User: The target is the outer membrane insertion C-terminal signal protein from Algoriphagus.

Target sequence: MKKTLTIFFFLFGLIATAKAQVSAGVDIFSSDTFVTIGTNPDNDLFGEGRISTGGDIGIELMGGYNLIKKQDVNFYLGLGLGVNDDRRGNDFYIGVPFGLLVKPFGGAPNLGLVLEAAPIIPDETDSYFRAGFGFKYTFR

Starting binder: SEREIKEFIRDGLKAALDLIAEAISEMEKQIAELEADDDDPDKDDKIAQNKIWLAFTKEKRDKAQQELDAVIAELNQ

This is the structural model for those sequences.
Amino acid sequence: MKKTLTIFFFLFGLIATAKAQVSAGVDIFSSDTFVTIGTNPDNDLFGEGRISTGGDIGIELMGGYNLIKKQDVNFYLGLGLGVNDDRRGNDFYIGVPFGLLVKPFGGAPNLGLVLEAAPIIPDETDSYFRAGFGFKYTFR
Amino acid sequence: SEREIKEFIRDGLKAALDLIAEAISEMEKQIAELEADDDDPDKDDKIAQNKIWLAFTKEKRDKAQQELDAVIAELNQ
Repeated sequence: MKKTLTIFFFLFGLIATAKAQVSAGVDIFSSDTFVTIGTNPDNDLFGEGRISTGGDIGIELMGGYNLIKKQDVNFYLGLGLGVNDDRRGNDFYIGVPFGLLVKPFGGAPNLGLVLEAAPIIPDETDSYFRAGFGFKYTFR
Repeated sequence: SEREIKEFIRDGLKAALDLIAEAISEMEKQIAELEADDDDPDKDDKIAQNKIWLAFTKEKRDKAQQELDAVIAELNQ
């Protein structure tokens, strides 16, 4: 338990203080909930790792590009690759997420809201749409 | 190990709930500022819209809490 927290804080400390701006958050989608860690979502190109919070472990890596950046709103398009555990094994999928990062809080400028939708194209099952709402904090 | 991954998820959900609580606090602050602004002709519409977003955010807080409770229950087995 303490080892996991120590590793987590150590990694955040190194990233936040040395070289890269980091974000952390949660995505609450219609089909799943993910905890997330990524790079600065205000970069033209940004990355995000996502871990499913369900009983079975799911992982998604997402790369995004901000097509429109305004003062309080970014519109991005991305590509996600992931694996879900299903009852028979792993099911790989591709996602094409698009969304808005909204930063509406002048008093808390590092706090953002995310609206994201994605077609999800699994290897072994039918395609579906995933949509949700997220919260993101960017360490600057 | 699987347990260590679930502990990471638990800690991530705790952090997420703190983040959602901050978002709720900021939304409540914005509503209070709008209520005090007698000069905005659109204030009633803005307040109603912010209250819809606040209710939606509280729903997501409740969902994230359910996820945390489930992970804690799994870790206690």

Advisor: All structures and binding outcomes here are computed predictions, not laboratory measurements.

User: The first trial changes the binder's Glu7 to Gln, Leu13 to Val and Glu67 to Gln. What happens?

Advisor: Predicted affinity is far lower, with no reliable placement. Originally, Leu13 in helix 1 meets target Val35 and Thr53, while Glu67 in helix 2 touches target Thr33 and hydrogen-bonds to Thr53. Glu7 has no lasting contact. Shortening the leucine or neutralizing Glu67 could be responsible.

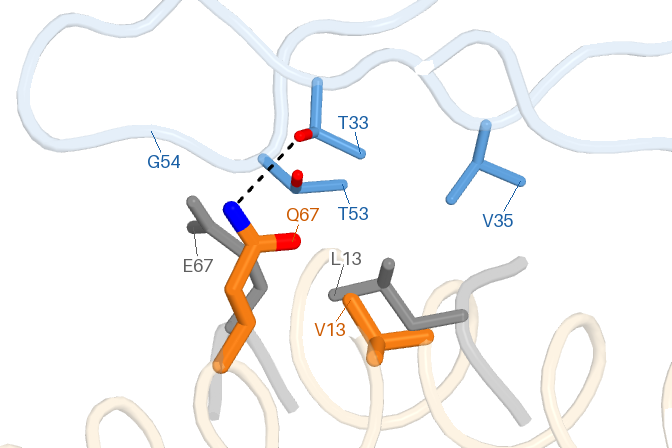
Leu13 to Val and Glu67 to Gln near target Thr33, Val35 and Thr53, with old side chains gray, new ones orange and target residues blue. Here and below, any dashes link polar atoms that lie close in one sampled model; some don't hold up in repeat predictions, and the text doesn't count them.

User: What about Lys6 to Asp with Ala16 to Ile?

Advisor: This scores far below the start, and its position is uncertain. Lys6 only grazes target Gly55, whereas Ala16 rests against target Val26, where isoleucine may be too bulky. Neither replacement is isolated.

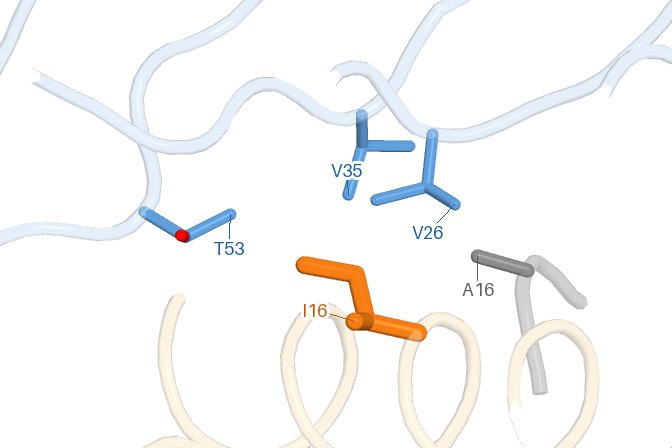
Ala16 to Ile beside target Val26, Val35 and Thr53.

User: And Glu22 to Trp?

Advisor: It underperforms badly in silico. Glu22 lies against target Leu111, but the variant has no dependable binding geometry. A large aromatic ring apparently cannot stand in for the flexible, charged side chain.

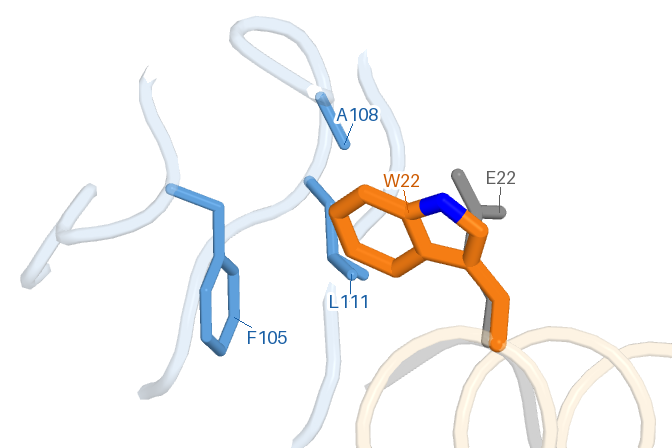
Glu22 to Trp, overlaid on the earlier pose, near target Phe105, Ala108 and Leu111.

User: How do Glu7 to Gly and Glu26 to Asp fare?

Advisor: Predicted affinity is much lower, without a trustworthy pose. Aspartate may be too short to reach Glu26's target partners, Phe105 and Ala108. Although Glu7 makes no stable contact, glycine there could weaken the helix.

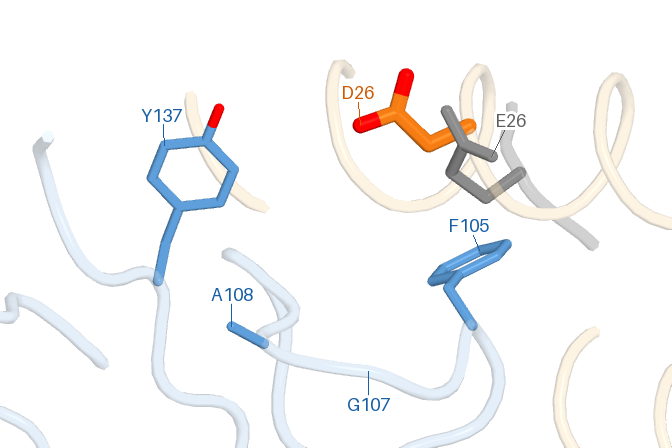
Glu26 to Asp near target Phe105 and Ala108.

User: Suppose Phe8 goes to Leu and Thr57 to Leu?

Advisor: The pair scores far below the start and cannot be placed confidently. Phe8 normally covers target Ile51, and Thr57 meets target Phe135. Losing the ring or crowding position 57 might explain it.

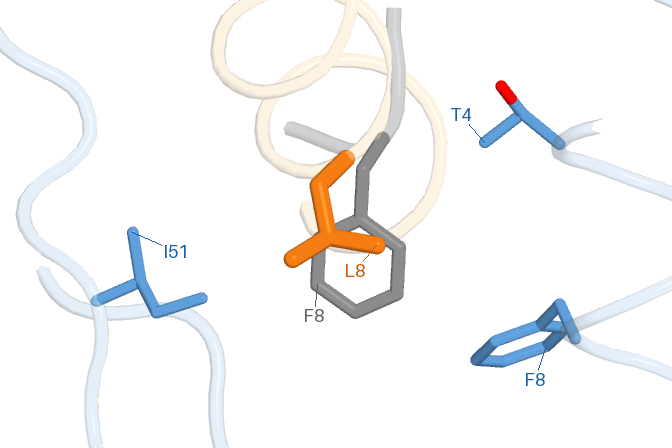
Phe8 to Leu, overlaid on the earlier pose, near the target's Thr4, Phe8 and Ile51.

User: What does Lys63 to Asn do?

Advisor: It underperforms heavily in silico, leaving the docking uncertain. Lys63 only brushes target Ile28 and Thr33, so contacts hardly explain this. Asparagine's poor fit to helices may matter.

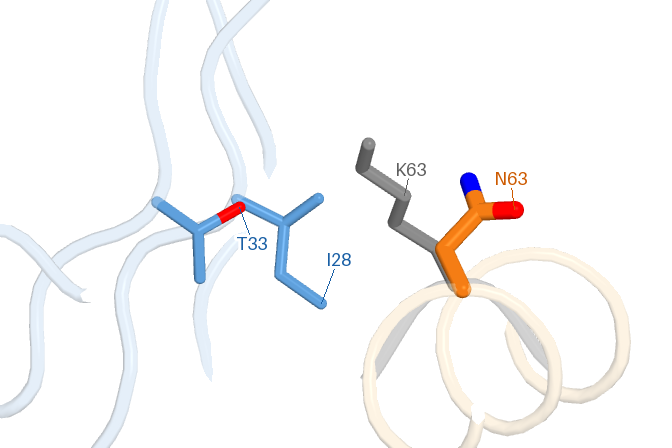
Lys63 to Asn, overlaid on the earlier pose, near target Ile28 and Thr33.

User: And Lys60 to Met?

Advisor: Predicted affinity is far lower, again without a reliable pose. Lys60 lies against target Ile28, Phe133 and Phe135. Methionine would seem to suit those nonpolar neighbors, so the charged tip may contribute something the contacts don't reveal.

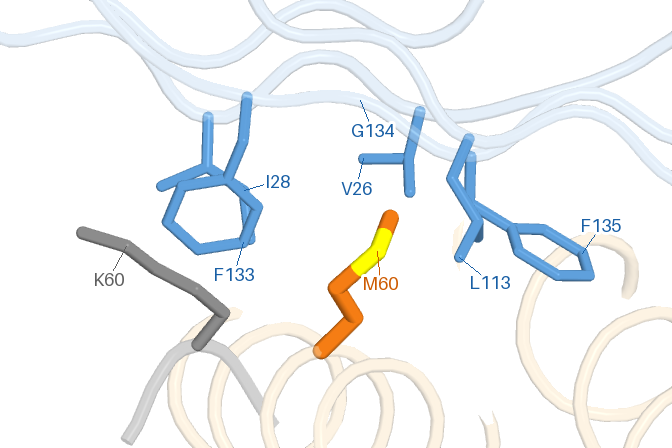
Lys60 to Met among target Ile28, Phe133 and Phe135.

User: How about Ile5 to Val with Asp11 to Glu?

Advisor: It scores about level with the start, which remains the running best. Valine keeps isoleucine's contact with target Ile57, and position 11 stays off the interface. Binder Glu67 loses its hydrogen bond to target Thr53 without evident cost.

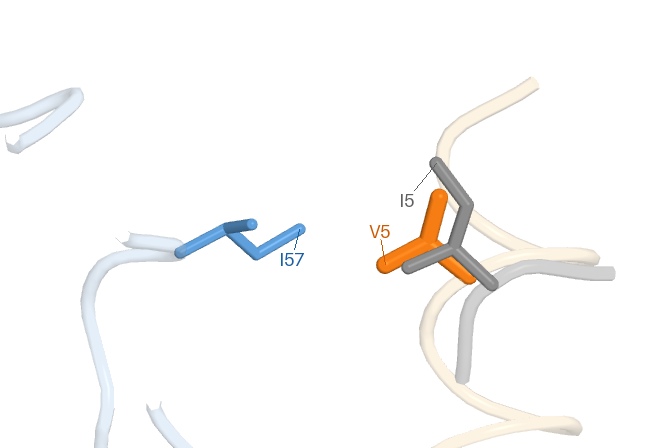
Ile5 to Val beside target Ile57.

User: What comes of Ala23 to Val?

Advisor: Predicted affinity is far higher, making this the running best. In helix 1, alanine touches target Phe105 and Phe135, and valine additionally reaches Leu111 and Leu113. Its extra methyl groups probably fill a hydrophobic hollow, even though binder Leu19 gives up its contact with Leu111.

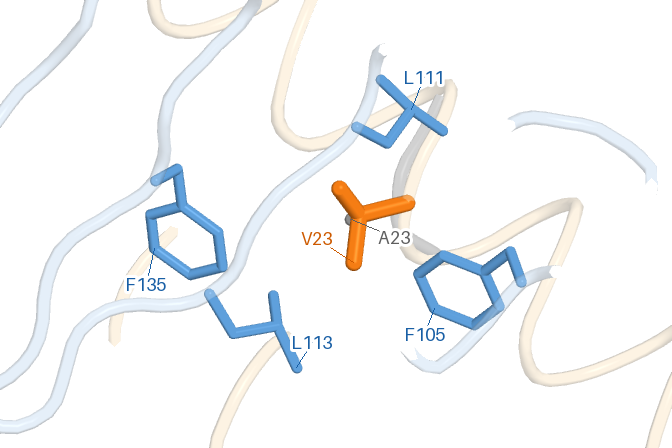
Ala23 to Val among target Phe105, Leu111, Leu113 and Phe135.

User: With Val23 kept, what about Met27 to Phe and Thr57 to Ser?

Advisor: This outperforms the running best in silico, and both replacements carry forward. Methionine meets target Phe105, while the broader ring also reaches Pro104 and Leu113, plausibly extending the hydrophobic patch. Serine still touches target Phe135. Binder Trp53 gains target Leu113 and Lys63 settles against target Ile28, though Gln30 loses its hydrogen bond to the target's Pro104 backbone. The credit cannot be divided.

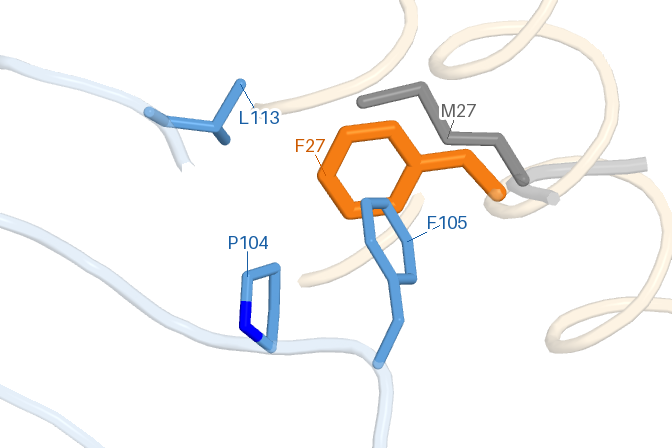
Met27 to Phe beside target Pro104, Phe105 and Leu113.

User: And Glu22 to Ile, Glu26 to Met and Glu67 to Gln?

Advisor: They score far below the running best, with no credible placement. The glutamates had contacted target Leu111, Phe105, Ala108, Thr33 and Thr53. Removing so much negative charge may hurt, but no single position can be blamed.

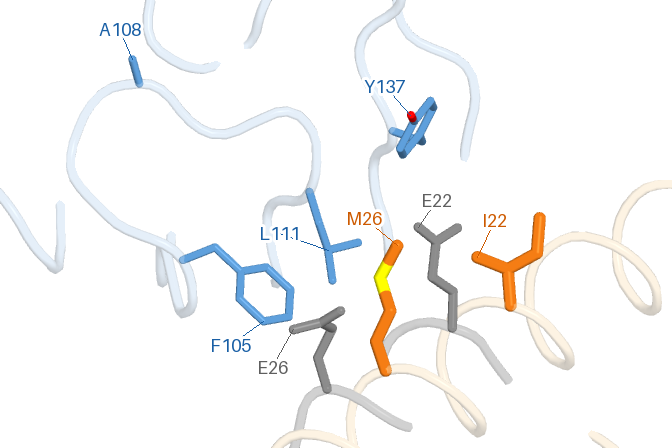
Glu22 to Ile and Glu26 to Met near target Phe105, Ala108 and Leu111.

User: What follows from Phe27 to Ile with Val71 to Ile?

Advisor: Predicted affinity is lower. Ile27 keeps target Phe105 but loses Pro104 and Leu113, and binder Val23 also loses Leu113. Position 71 gives up a faint contact with target Thr53. This suggests the ring's reach matters, though the replacements are not separated.

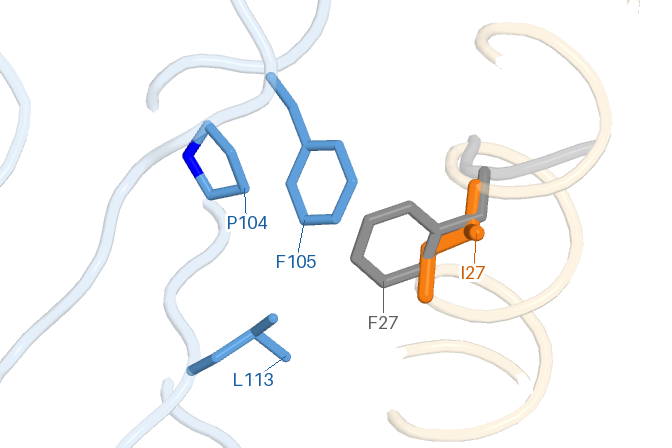
Phe27 to Ile beside target Pro104, Phe105 and Leu113.

User: What about Glu26 to Lys?

Advisor: It underperforms the running best in silico. Lysine retains target Phe105 but trades Ala108 for Leu111, which binder Val23 no longer touches. The reversed charge or the disturbed packing could be the cost.

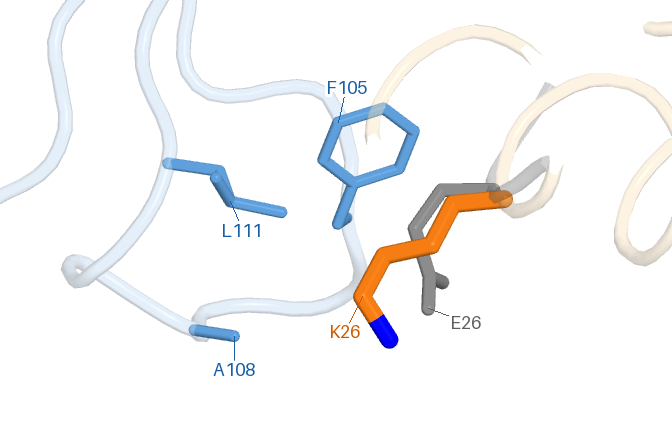
Glu26 to Lys near target Phe105, Ala108 and Leu111.

User: How do Lys6 to Arg and Leu19 to Ala compare?

Advisor: They score below the running best. Unlike lysine, arginine hydrogen-bonds to the target's Gly55 backbone and touches its Ile57. However, Leu19 spans target Phe135, Lys136 and Tyr137, whereas alanine merely skims Leu111 and Tyr137. That lost packing probably outweighs the gain.

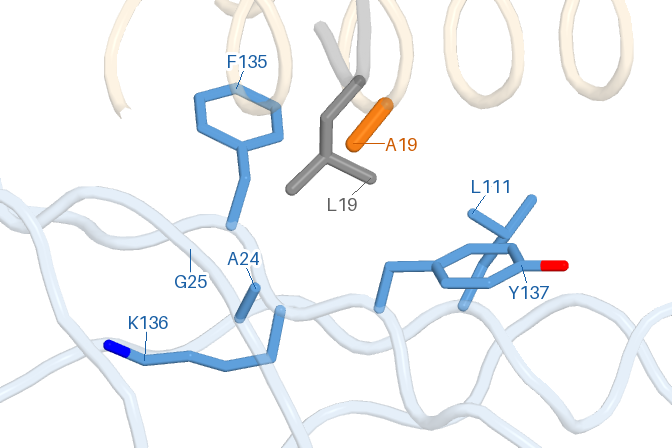
Leu19 to Ala near target Leu111, Phe135, Lys136 and Tyr137.

User: And Leu19 to Gly, Phe56 to Leu and Glu67 to Asp?

Advisor: Predicted affinity is lower. Glycine loses all of Leu19's contacts, while Leu56 still meets target Phe133. Asp67 hydrogen-bonds to target Thr33 instead of Thr53. As with alanine, emptying position 19 is a likely but unisolated cause.

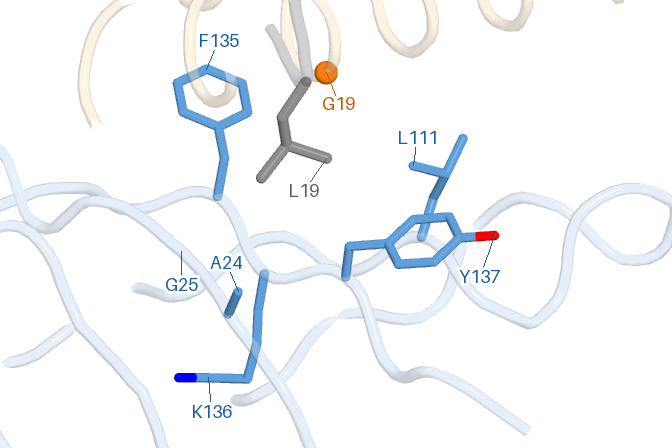
Leu19 to Gly near target Phe135, Lys136 and Tyr137.

User: What happens with Ile9 to Val, Phe56 to Met and Glu74 to Val?

Advisor: The combination outperforms in silico and becomes the running best. Val9 keeps target Thr53 but releases Ile51, Met56 preserves the contact with target Phe133, and position 74 stops grazing target Gly55. Binder Glu2 now reaches target Ile57, and Lys6 hydrogen-bonds to the target's Gly54 backbone. Helix 1 may sit better against this loop, though which replacement helps is unclear.

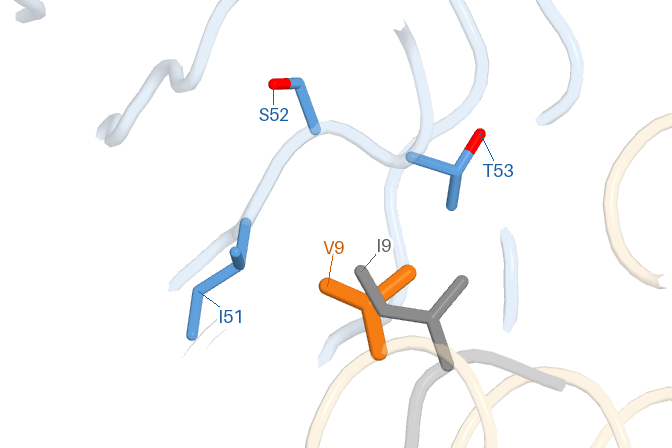
Ile9 to Val beside target Ile51, Ser52 and Thr53.

User: How about Arg10 to Gln with Ala64 to Glu?

Advisor: It scores below the running best. Position 10 stays off the interface. Ala64 scarcely reaches target Ile28, while glutamate lies against Ile28 and Thr33 and hydrogen-bonds to the latter. Yet binder Glu2 loses target Ile57 and Leu13 loses target Val35, suggesting that the added bulk shifts the binder.

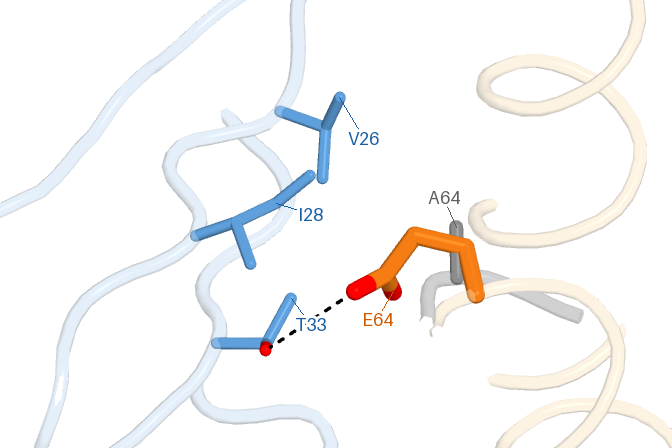
Ala64 to Glu near target Val26, Ile28 and Thr33.

User: And Glu22 to Val with Glu26 to Met?

Advisor: Predicted affinity is far lower. Val22 hardly reaches target Leu111, and Met26 keeps target Phe105 but loses Ala108. Binder Val23 also loses Leu111, while Glu2 and Lys6 lose their recent gains. Nonpolar side chains here apparently fit less well than the glutamates.

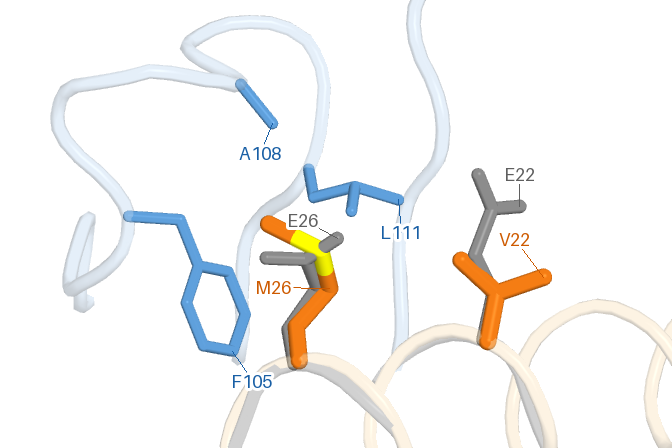
Glu22 to Val and Glu26 to Met near target Phe105, Ala108 and Leu111.

User: Which design is best overall, and what does this target want?

Advisor: The best carries Ile9 to Val, Ala23 to Val, Met27 to Phe, Phe56 to Met, Thr57 to Ser and Glu74 to Val. It scores far above the start, with a confidently predicted interface.

Final binder: SEREIKEFVRDGLKAALDLIAEVISEFEKQIAELEADDDDPDKDDKIAQNKIWLAMSKEKRDKAQQELDAVIAVLNQ

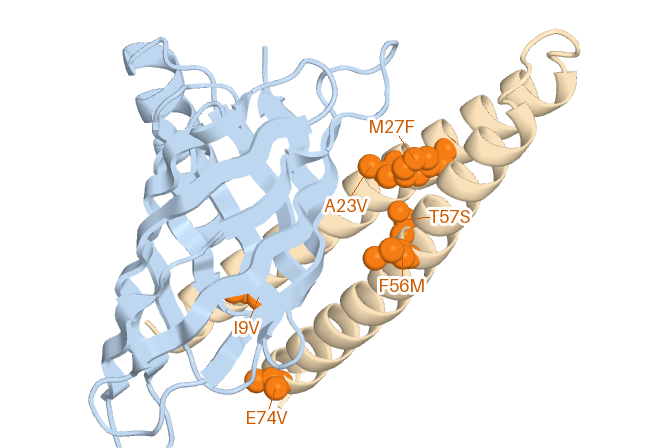
The final complex, with the target pale blue, the binder pale orange and side chains that differ from the start as orange spheres.

The predictions favor well-fitted hydrophobic packing on the target's Phe105, Leu111, Leu113 and Phe135. Valine at binder position 23 is the clearest gain. Evidence from combined replacements also supports an aromatic ring at 27 and a leucine-sized side chain at 19, reaching target Tyr137.

In binder helix 2, Trp53, Met56 and Lys60 cover target Phe133, with a small residue at 57 against Phe135. At the other end, nonpolar binder residues 5, 8, 9 and 13 cover target Ile57, Ile51, Thr53 and Val35, while Lys6 hydrogen-bonds to the loop backbone.

The predictions also favor keeping the binder's Glu22, Glu26, Lys60 and Lys63, and less certainly Glu67. They argue against making charged positions hydrophobic just because their target neighbors are, and more tentatively against shrinking Leu19 or enlarging Ala16 and Ala64.